# Fitting a nanobody to a mixed surface on an ABM domain

A surface that mixes oily and charged side chains poses a chemical problem: a binder must cover the nonpolar groups without stripping water from charges it cannot pair. This site, on an ABM domain-containing protein from Erysipelotrichales, is such a surface, with aromatic and aliphatic residues lying among carboxylates and lysines.

Target sequence: MYIVLVKNKVNQSKKTEYMRDSQLFAEEMKEVAGCKDTYVLTSADYEDVIVNVEVWESKYVYEQYDGHVFLKYKEKLKSNFISNTIETYTL

Starting nanobody: QVQLQESGGGLVEAGGSLRLSCLGSGLTSGFRFMGWFRQAPGKEREFVASINLAGSSTNYADSVKGRFTISRDNAKNTVYLQMSSLKPEDTAVYYCAGRGLDLQDVWGQGTQVTVSS

All structures and binding outcomes here come from computation, not measurement. Residues are numbered sequentially along each chain, not by an antibody scheme. Every mutation is in the nanobody, and each mutant is made from and compared with the current lead, initially the starting sequence.

## 1. T58H

Thr58, in CDR2, only grazes target Asp66. The model predicts essentially unaltered binding for T58H. Histidine is just as marginal a contact, which probably explains the indifference, and the lead is unchanged.

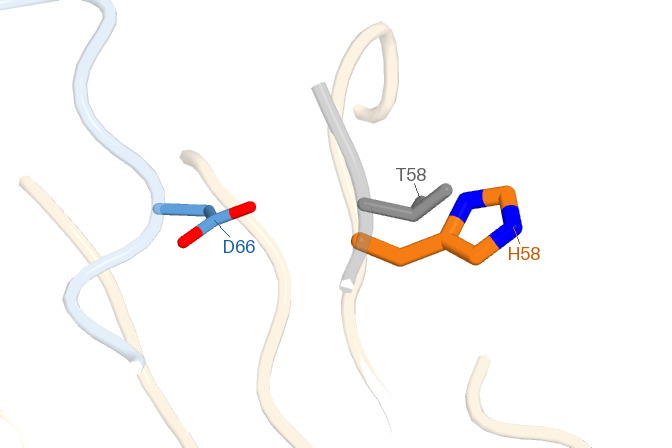
T58H beside target Asp66, with the old side chain gray, the new one orange and target residues blue, as in all close-ups. Each close-up shows one of several predicted models, with close polar atoms joined by dashes; the discussion ignores those that don't recur across predictions.

## 2. N59G and L103F

Asn59 in CDR2 rests against target His68, and Leu103 in CDR3 against target Ile86. Together, N59G and L103F are expected to improve binding, and this mutant becomes the lead.

Gly59 only brushes target Asp66 and His68, while Phe103 keeps the Ile86 contact. Framework Phe47 gains target Leu71 and Lys72, although framework Arg45 loses its salt bridge to target Glu75. A broader nonpolar side chain at 103 or extra room at 59 could be responsible.

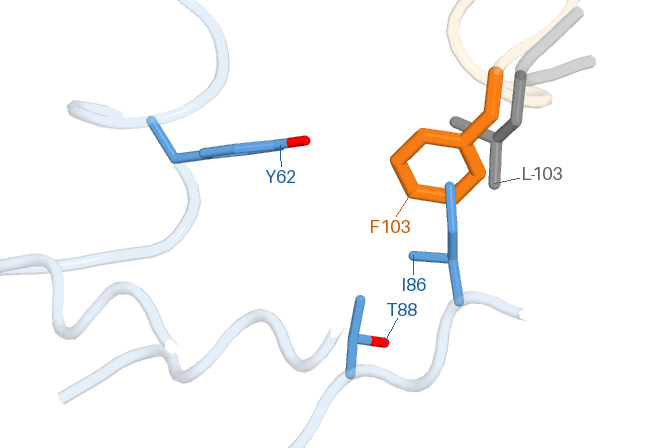
L103F with target Tyr62, Ile86 and Thr88.

## 3. R32K and F33Y

In CDR1, Arg32 hydrogen-bonds to the backbone and side chain of target Tyr62 and packs against Tyr62 and Glu63. Phe33 covers target Asp66, Gly67, Phe70 and Leu71. With both mutations, the nanobody is predicted to grip less well, so the lead stands.

Tyr33 keeps the same neighbors, but Lys32 loses Glu63 and the hydrogen bond to the Tyr62 side chain. Either mutation could carry the cost.

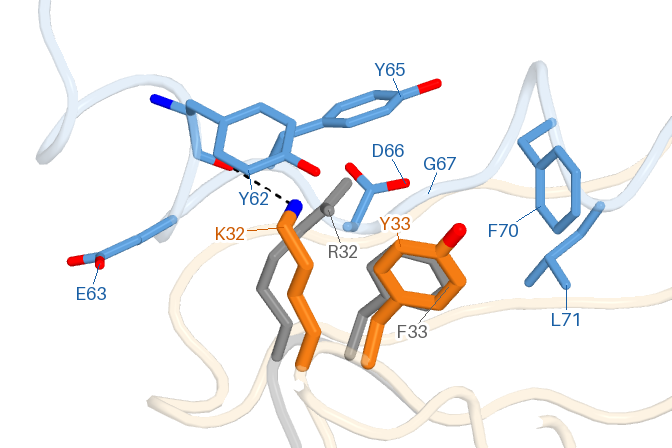
R32K and F33Y with target Tyr62, Glu63, Asp66, Phe70 and Leu71.

## 4. F33D and G59D

Phe33 lies across the target stretch from Asp66 to Leu71, and Gly59 skims target Asp66 and His68. With aspartate at both positions, predicted binding is far weaker than for the current lead. No reliable complex emerges, and the pair is dropped. Plausibly, losing the ring uncovers nonpolar surface, while the new carboxylates repel target Asp66.

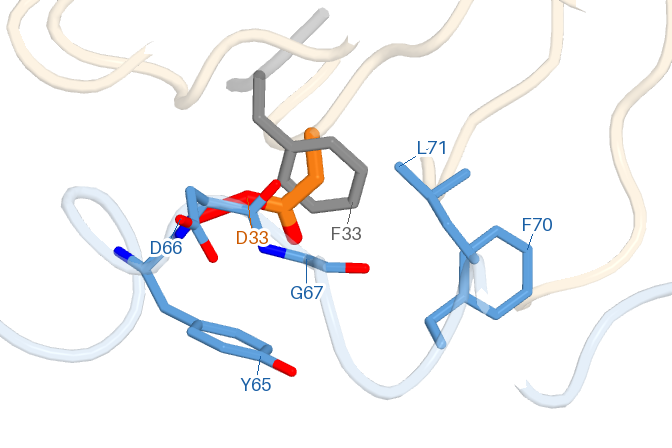
F33D with target Asp66, Gly67, Phe70 and Leu71.

## 5. R32K and T58H

Arg32 engages target Tyr62 and Glu63, while Thr58 sits at the fringe of target Asp66. The model predicts severely impaired binding for this pair and cannot place the nanobody with confidence. Both are discarded. Since T58H was neutral in the starting design, lysine is the likelier cause.

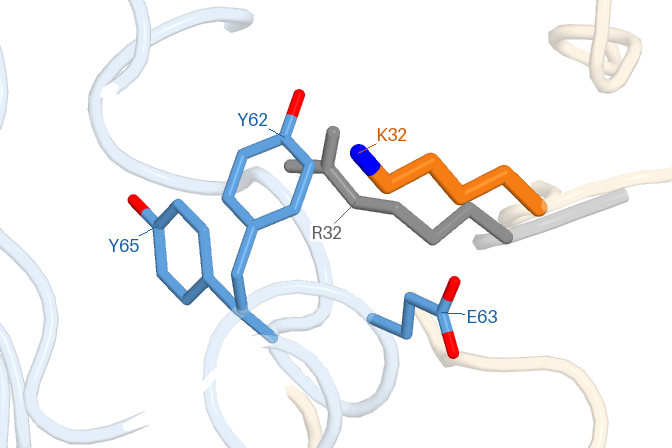
R32K with target Tyr62, Glu63 and Tyr65.

## 6. N52D and F103G

Asn52 in CDR2 hydrogen-bonds to the backbone of target Gln64 and packs against Gln64 and Asp66. Phe103 meets target Ile86. The mutations are expected to weaken binding greatly, and neither is kept.

There is no dependable structure to inspect. Aspartate would replace a hydrogen-bond donor with a negative charge near target Asp66, and glycine would leave Ile86 uncovered; either might suffice.

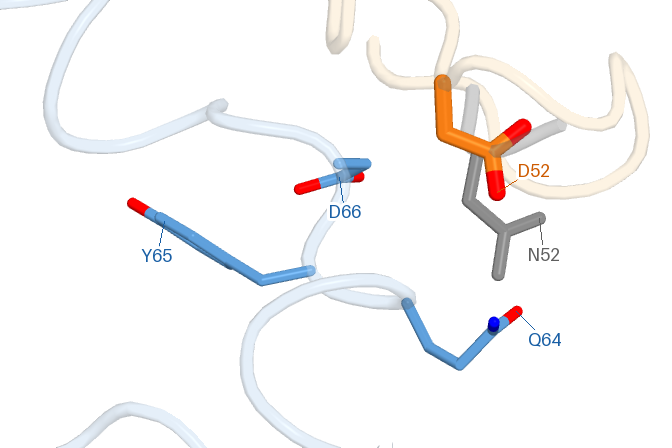
N52D with target Gln64, Tyr65 and Asp66.

## 7. R32K

Here only Arg32, the partner of target Tyr62 and Glu63, changes. With R32K, the nanobody is predicted to hold the target far less well, with no convincing bound arrangement, and the lead remains.

Lysine preserves the charge, so charge alone appears insufficient; arginine's flat guanidinium may suit the tyrosine better. Why the penalty was milder alongside F33Y is unclear.

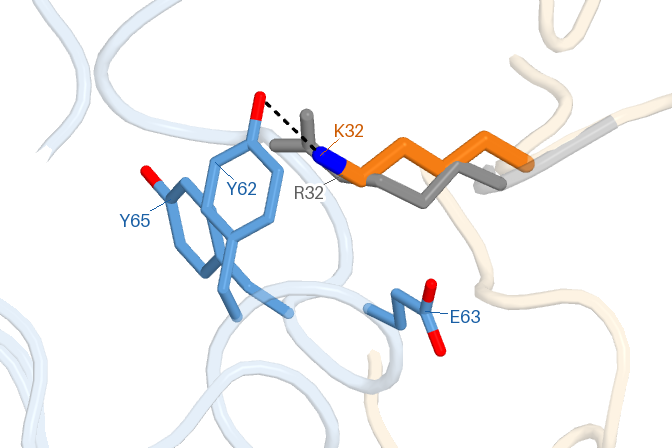
R32K beside target Tyr62, Glu63 and Tyr65.

## 8. S56T and T58H

In CDR2, Ser56 lightly touches target Gln64, as Thr58 does target Asp66. With S56T and T58H in place, modelled binding is stronger than for the current lead, and both are carried forward.

Thr56 remains peripheral, but His58 makes a backbone hydrogen bond with target Asp66. Arg45 regains its salt bridge to target Glu75, while binder Ser50 loses a hydrogen bond to Asp66. The loop may settle differently. T58H was neutral only in another background, so credit cannot be divided.

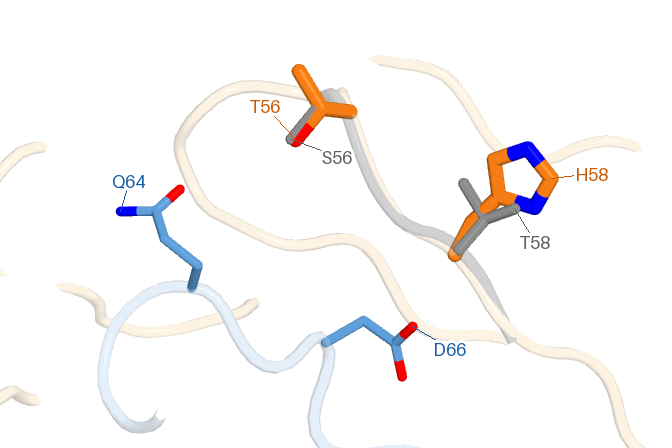
S56T and T58H with target Gln64 and Asp66.

## 9. R32K

In the new lead, Arg32 still hydrogen-bonds to target Tyr62 and packs against Tyr62 and Glu63. The model predicts greatly impaired binding for R32K, which is rejected.

Lys32 keeps the backbone bond and packing at Tyr62 but loses the side-chain bond. Both it and binder Leu101 lose touch with target Glu63, suggesting a looser fit at this edge.

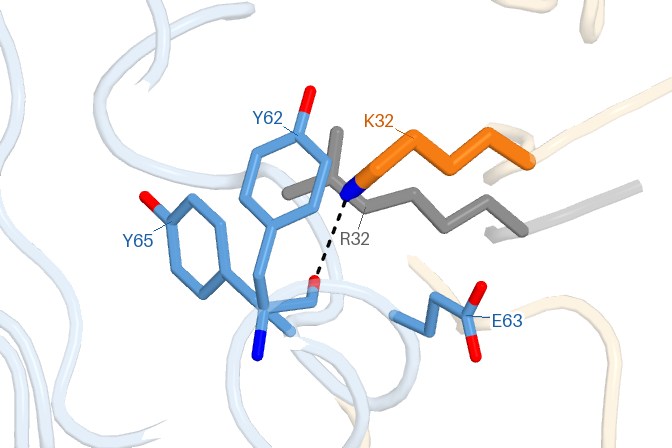
R32K near target Tyr62, Glu63 and Tyr65.

## 10. R32K and Q104S

Arg32 lies against target Tyr62 and Glu63, whereas Gln104 in CDR3 has no lasting target contact. The pair is expected to weaken binding sharply and is set aside.

Lys32 reaches Glu63 this time but again lacks the bond to the Tyr62 side chain, and the salt bridge from Arg45 to target Glu75 disappears. Ser104 finds no steady partner and evidently offers no rescue.

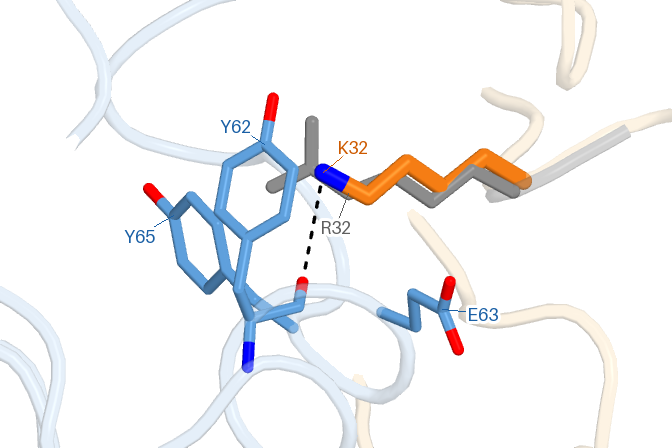
R32K with target Tyr62, Glu63 and Tyr65.

## 11. R32F

Arg32 offers target Tyr62 and Glu63 a mixture of packing, charge and hydrogen bonding. With R32F, the nanobody is predicted to grip better, and this mutant takes the lead.

Phe32 packs against both residues without hydrogen bonds. Binder Phe33 gains target Tyr65 and gives up Leu71, and Ser50 shifts its bond from the backbone of target Asp66 to the side chain. Arginine's hydrogen bonds are therefore dispensable. What phenylalanine and arginine share, and lysine lacks, is a flat face, which is probably what Tyr62 favors.

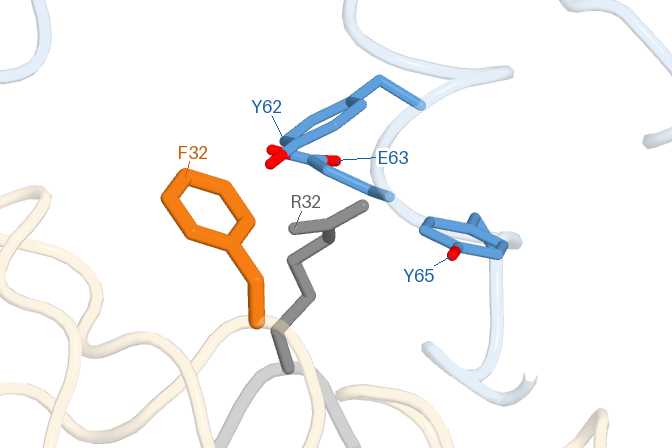
R32F with target Tyr62, Glu63 and Tyr65.

## 12. L101P

Leu101, in CDR3, has no persistent target contact in the current lead. With L101P in place, computed binding is far weaker, so leucine stays.

Pro101 has no steady partner either, yet Phe33 slips from target Tyr65 toward Leu71, and Ser50 returns to the backbone of target Asp66. Proline restricts the backbone and may distort CDR3, indirectly reseating the nanobody.

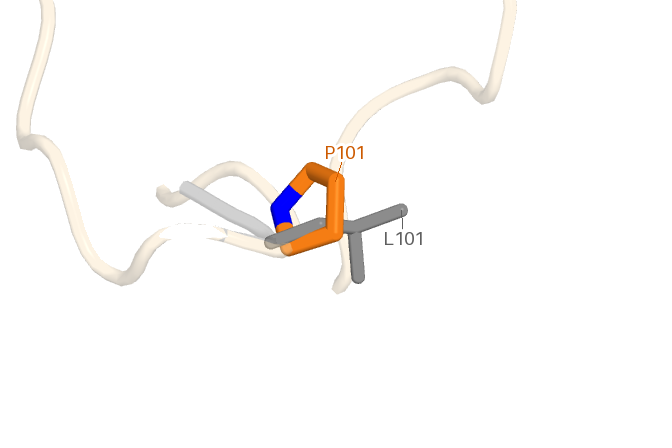
L101P, with no target residue close enough to draw.

## 13. F33Y

Phe33 now packs against target Tyr65, Asp66, Gly67 and Phe70. The model predicts heavily impaired binding for F33Y, and phenylalanine is retained.

Tyr33 keeps these neighbors and adds target Leu71, but binder Gly59 loses a backbone hydrogen bond with target Asp66, and Ser50 trades that residue's side chain for its backbone. The hydroxyl may be hard to accommodate in this snug, partly nonpolar spot.

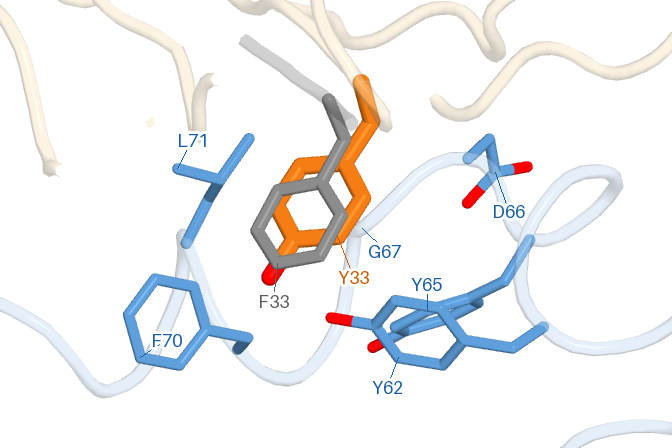
F33Y with target Tyr65, Asp66, Gly67, Phe70 and Leu71.

## 14. F33Y and R99A

Phe33 covers target Tyr65, Asp66, Gly67 and Phe70. Arg99 in CDR3 hydrogen-bonds to target Tyr62 and packs against Ile86, close to the like charge of Lys74. The combination is expected to weaken binding drastically and is not adopted.

No credible complex forms. Alanine would relieve any repulsion but forfeit arginine's contacts; because F33Y is so costly alone, its effect cannot be judged.

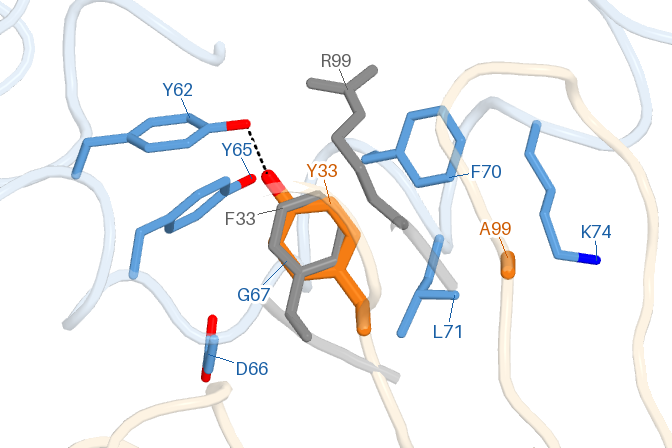
F33Y and R99A with target Tyr62, Asp66, Phe70 and Lys74.

## 15. F33Y and Q104S

Phe33 sits on the patch around target Gly67 and Phe70, and Gln104 lacks a regular partner. With these mutations, the predicted grip is much poorer, and the lead holds.

Tyr33 again adds target Leu71, while Ser50 loses its packing against target Asp66 and His68, and Arg45 approaches the like-charged target Lys78. Ser104 remains unengaged, so tyrosine probably accounts for the loss.

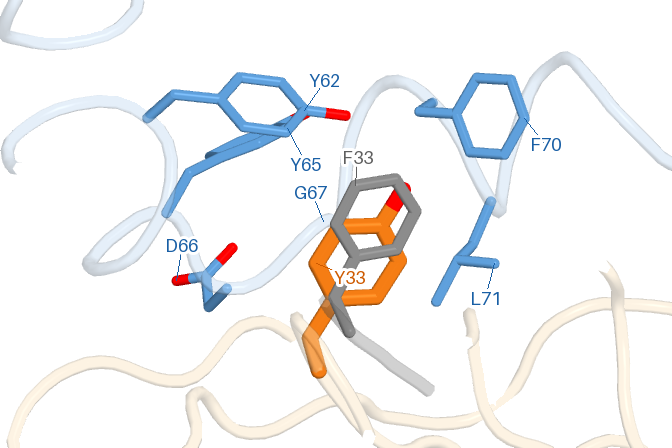
F33Y with target Tyr65, Asp66, Phe70 and Leu71.

## 16. F32K and L101P

Phe32 packs against target Tyr62 and Glu63, while Leu101 makes no steady contact. With F32K and L101P in place, predicted binding falls far below that of the current lead, and neither is kept.

Lys32 retains the packing and bonds to the Tyr62 backbone, but binder Phe37 and Arg45 lose their packing against target Glu75. Lysine and proline have each fared badly alone, so both may contribute.

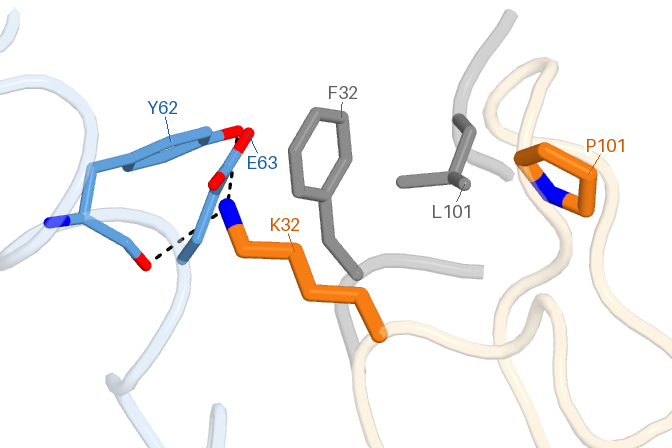
F32K and L101P with target Tyr62 and Glu63.

## 17. G100L

Gly100, in CDR3, has no consistent contact with the target. The model predicts severely impaired binding for G100L and finds no trustworthy placement, so glycine stays. Contacts do not explain this result; the loop may need glycine's small size or conformational freedom.

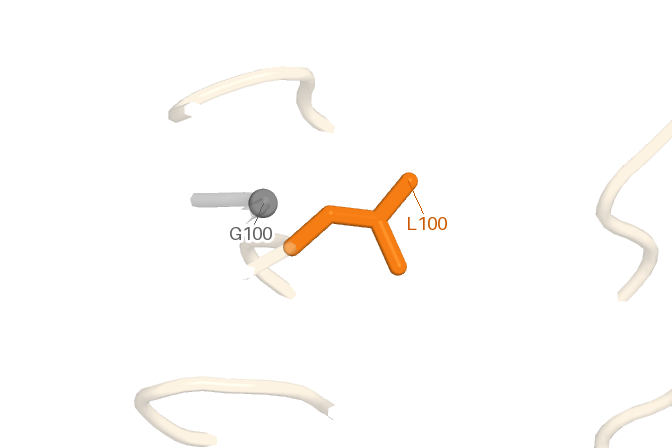
G100L, with no target residue near enough to draw.

## What the predictions favor

The best design is mutant 11, carrying R32F, S56T, T58H, N59G and L103F. Its predicted binding is far better than that of the starting nanobody, although the modelled interface is only moderately certain.

Final nanobody: QVQLQESGGGLVEAGGSLRLSCLGSGLTSGFFFMGWFRQAPGKEREFVASINLAGTSHGYADSVKGRFTISRDNAKNTVYLQMSSLKPEDTAVYYCAGRGLDFQDVWGQGTQVTVSS

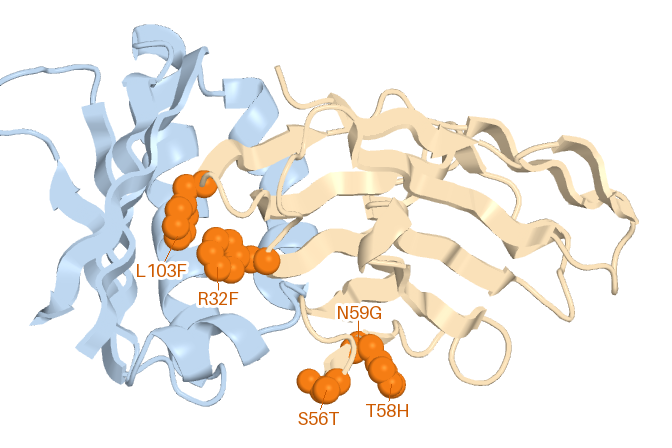
The final complex, with the target pale blue, the nanobody pale orange and side chains that differ from the start as orange spheres.

The predictions favor aromatic cover with polar partners alongside. Binder position 32 prefers a flat side chain against target Tyr62, with phenylalanine ahead of arginine. Position 33 prefers phenylalanine over the target patch from Tyr65 to Phe70. Phe103 spans target Tyr62, Ile86 and Thr88, though its benefit is seen only together with Gly59.

In CDR2, small neutral residues, Ser50, Asn52 and Gly59, supply hydrogen bonds around target Gln64 and Asp66, and the Thr56 and His58 pair is favored. Binder Arg45 and Asp105 form salt bridges with target Glu75 and Lys74, while framework Phe37, Phe47 and Trp107 cover the target helix from His68 to Lys78. These salt bridges and framework contacts are not tested by mutation.

The predictions disfavor lysine at 32, tyrosine at 33 and, on the evidence of double mutants only, new carboxylates near target Asp66. They also disfavor leucine at 100 and proline at 101, probably because residues without steady target contacts can still shape the loop that binds.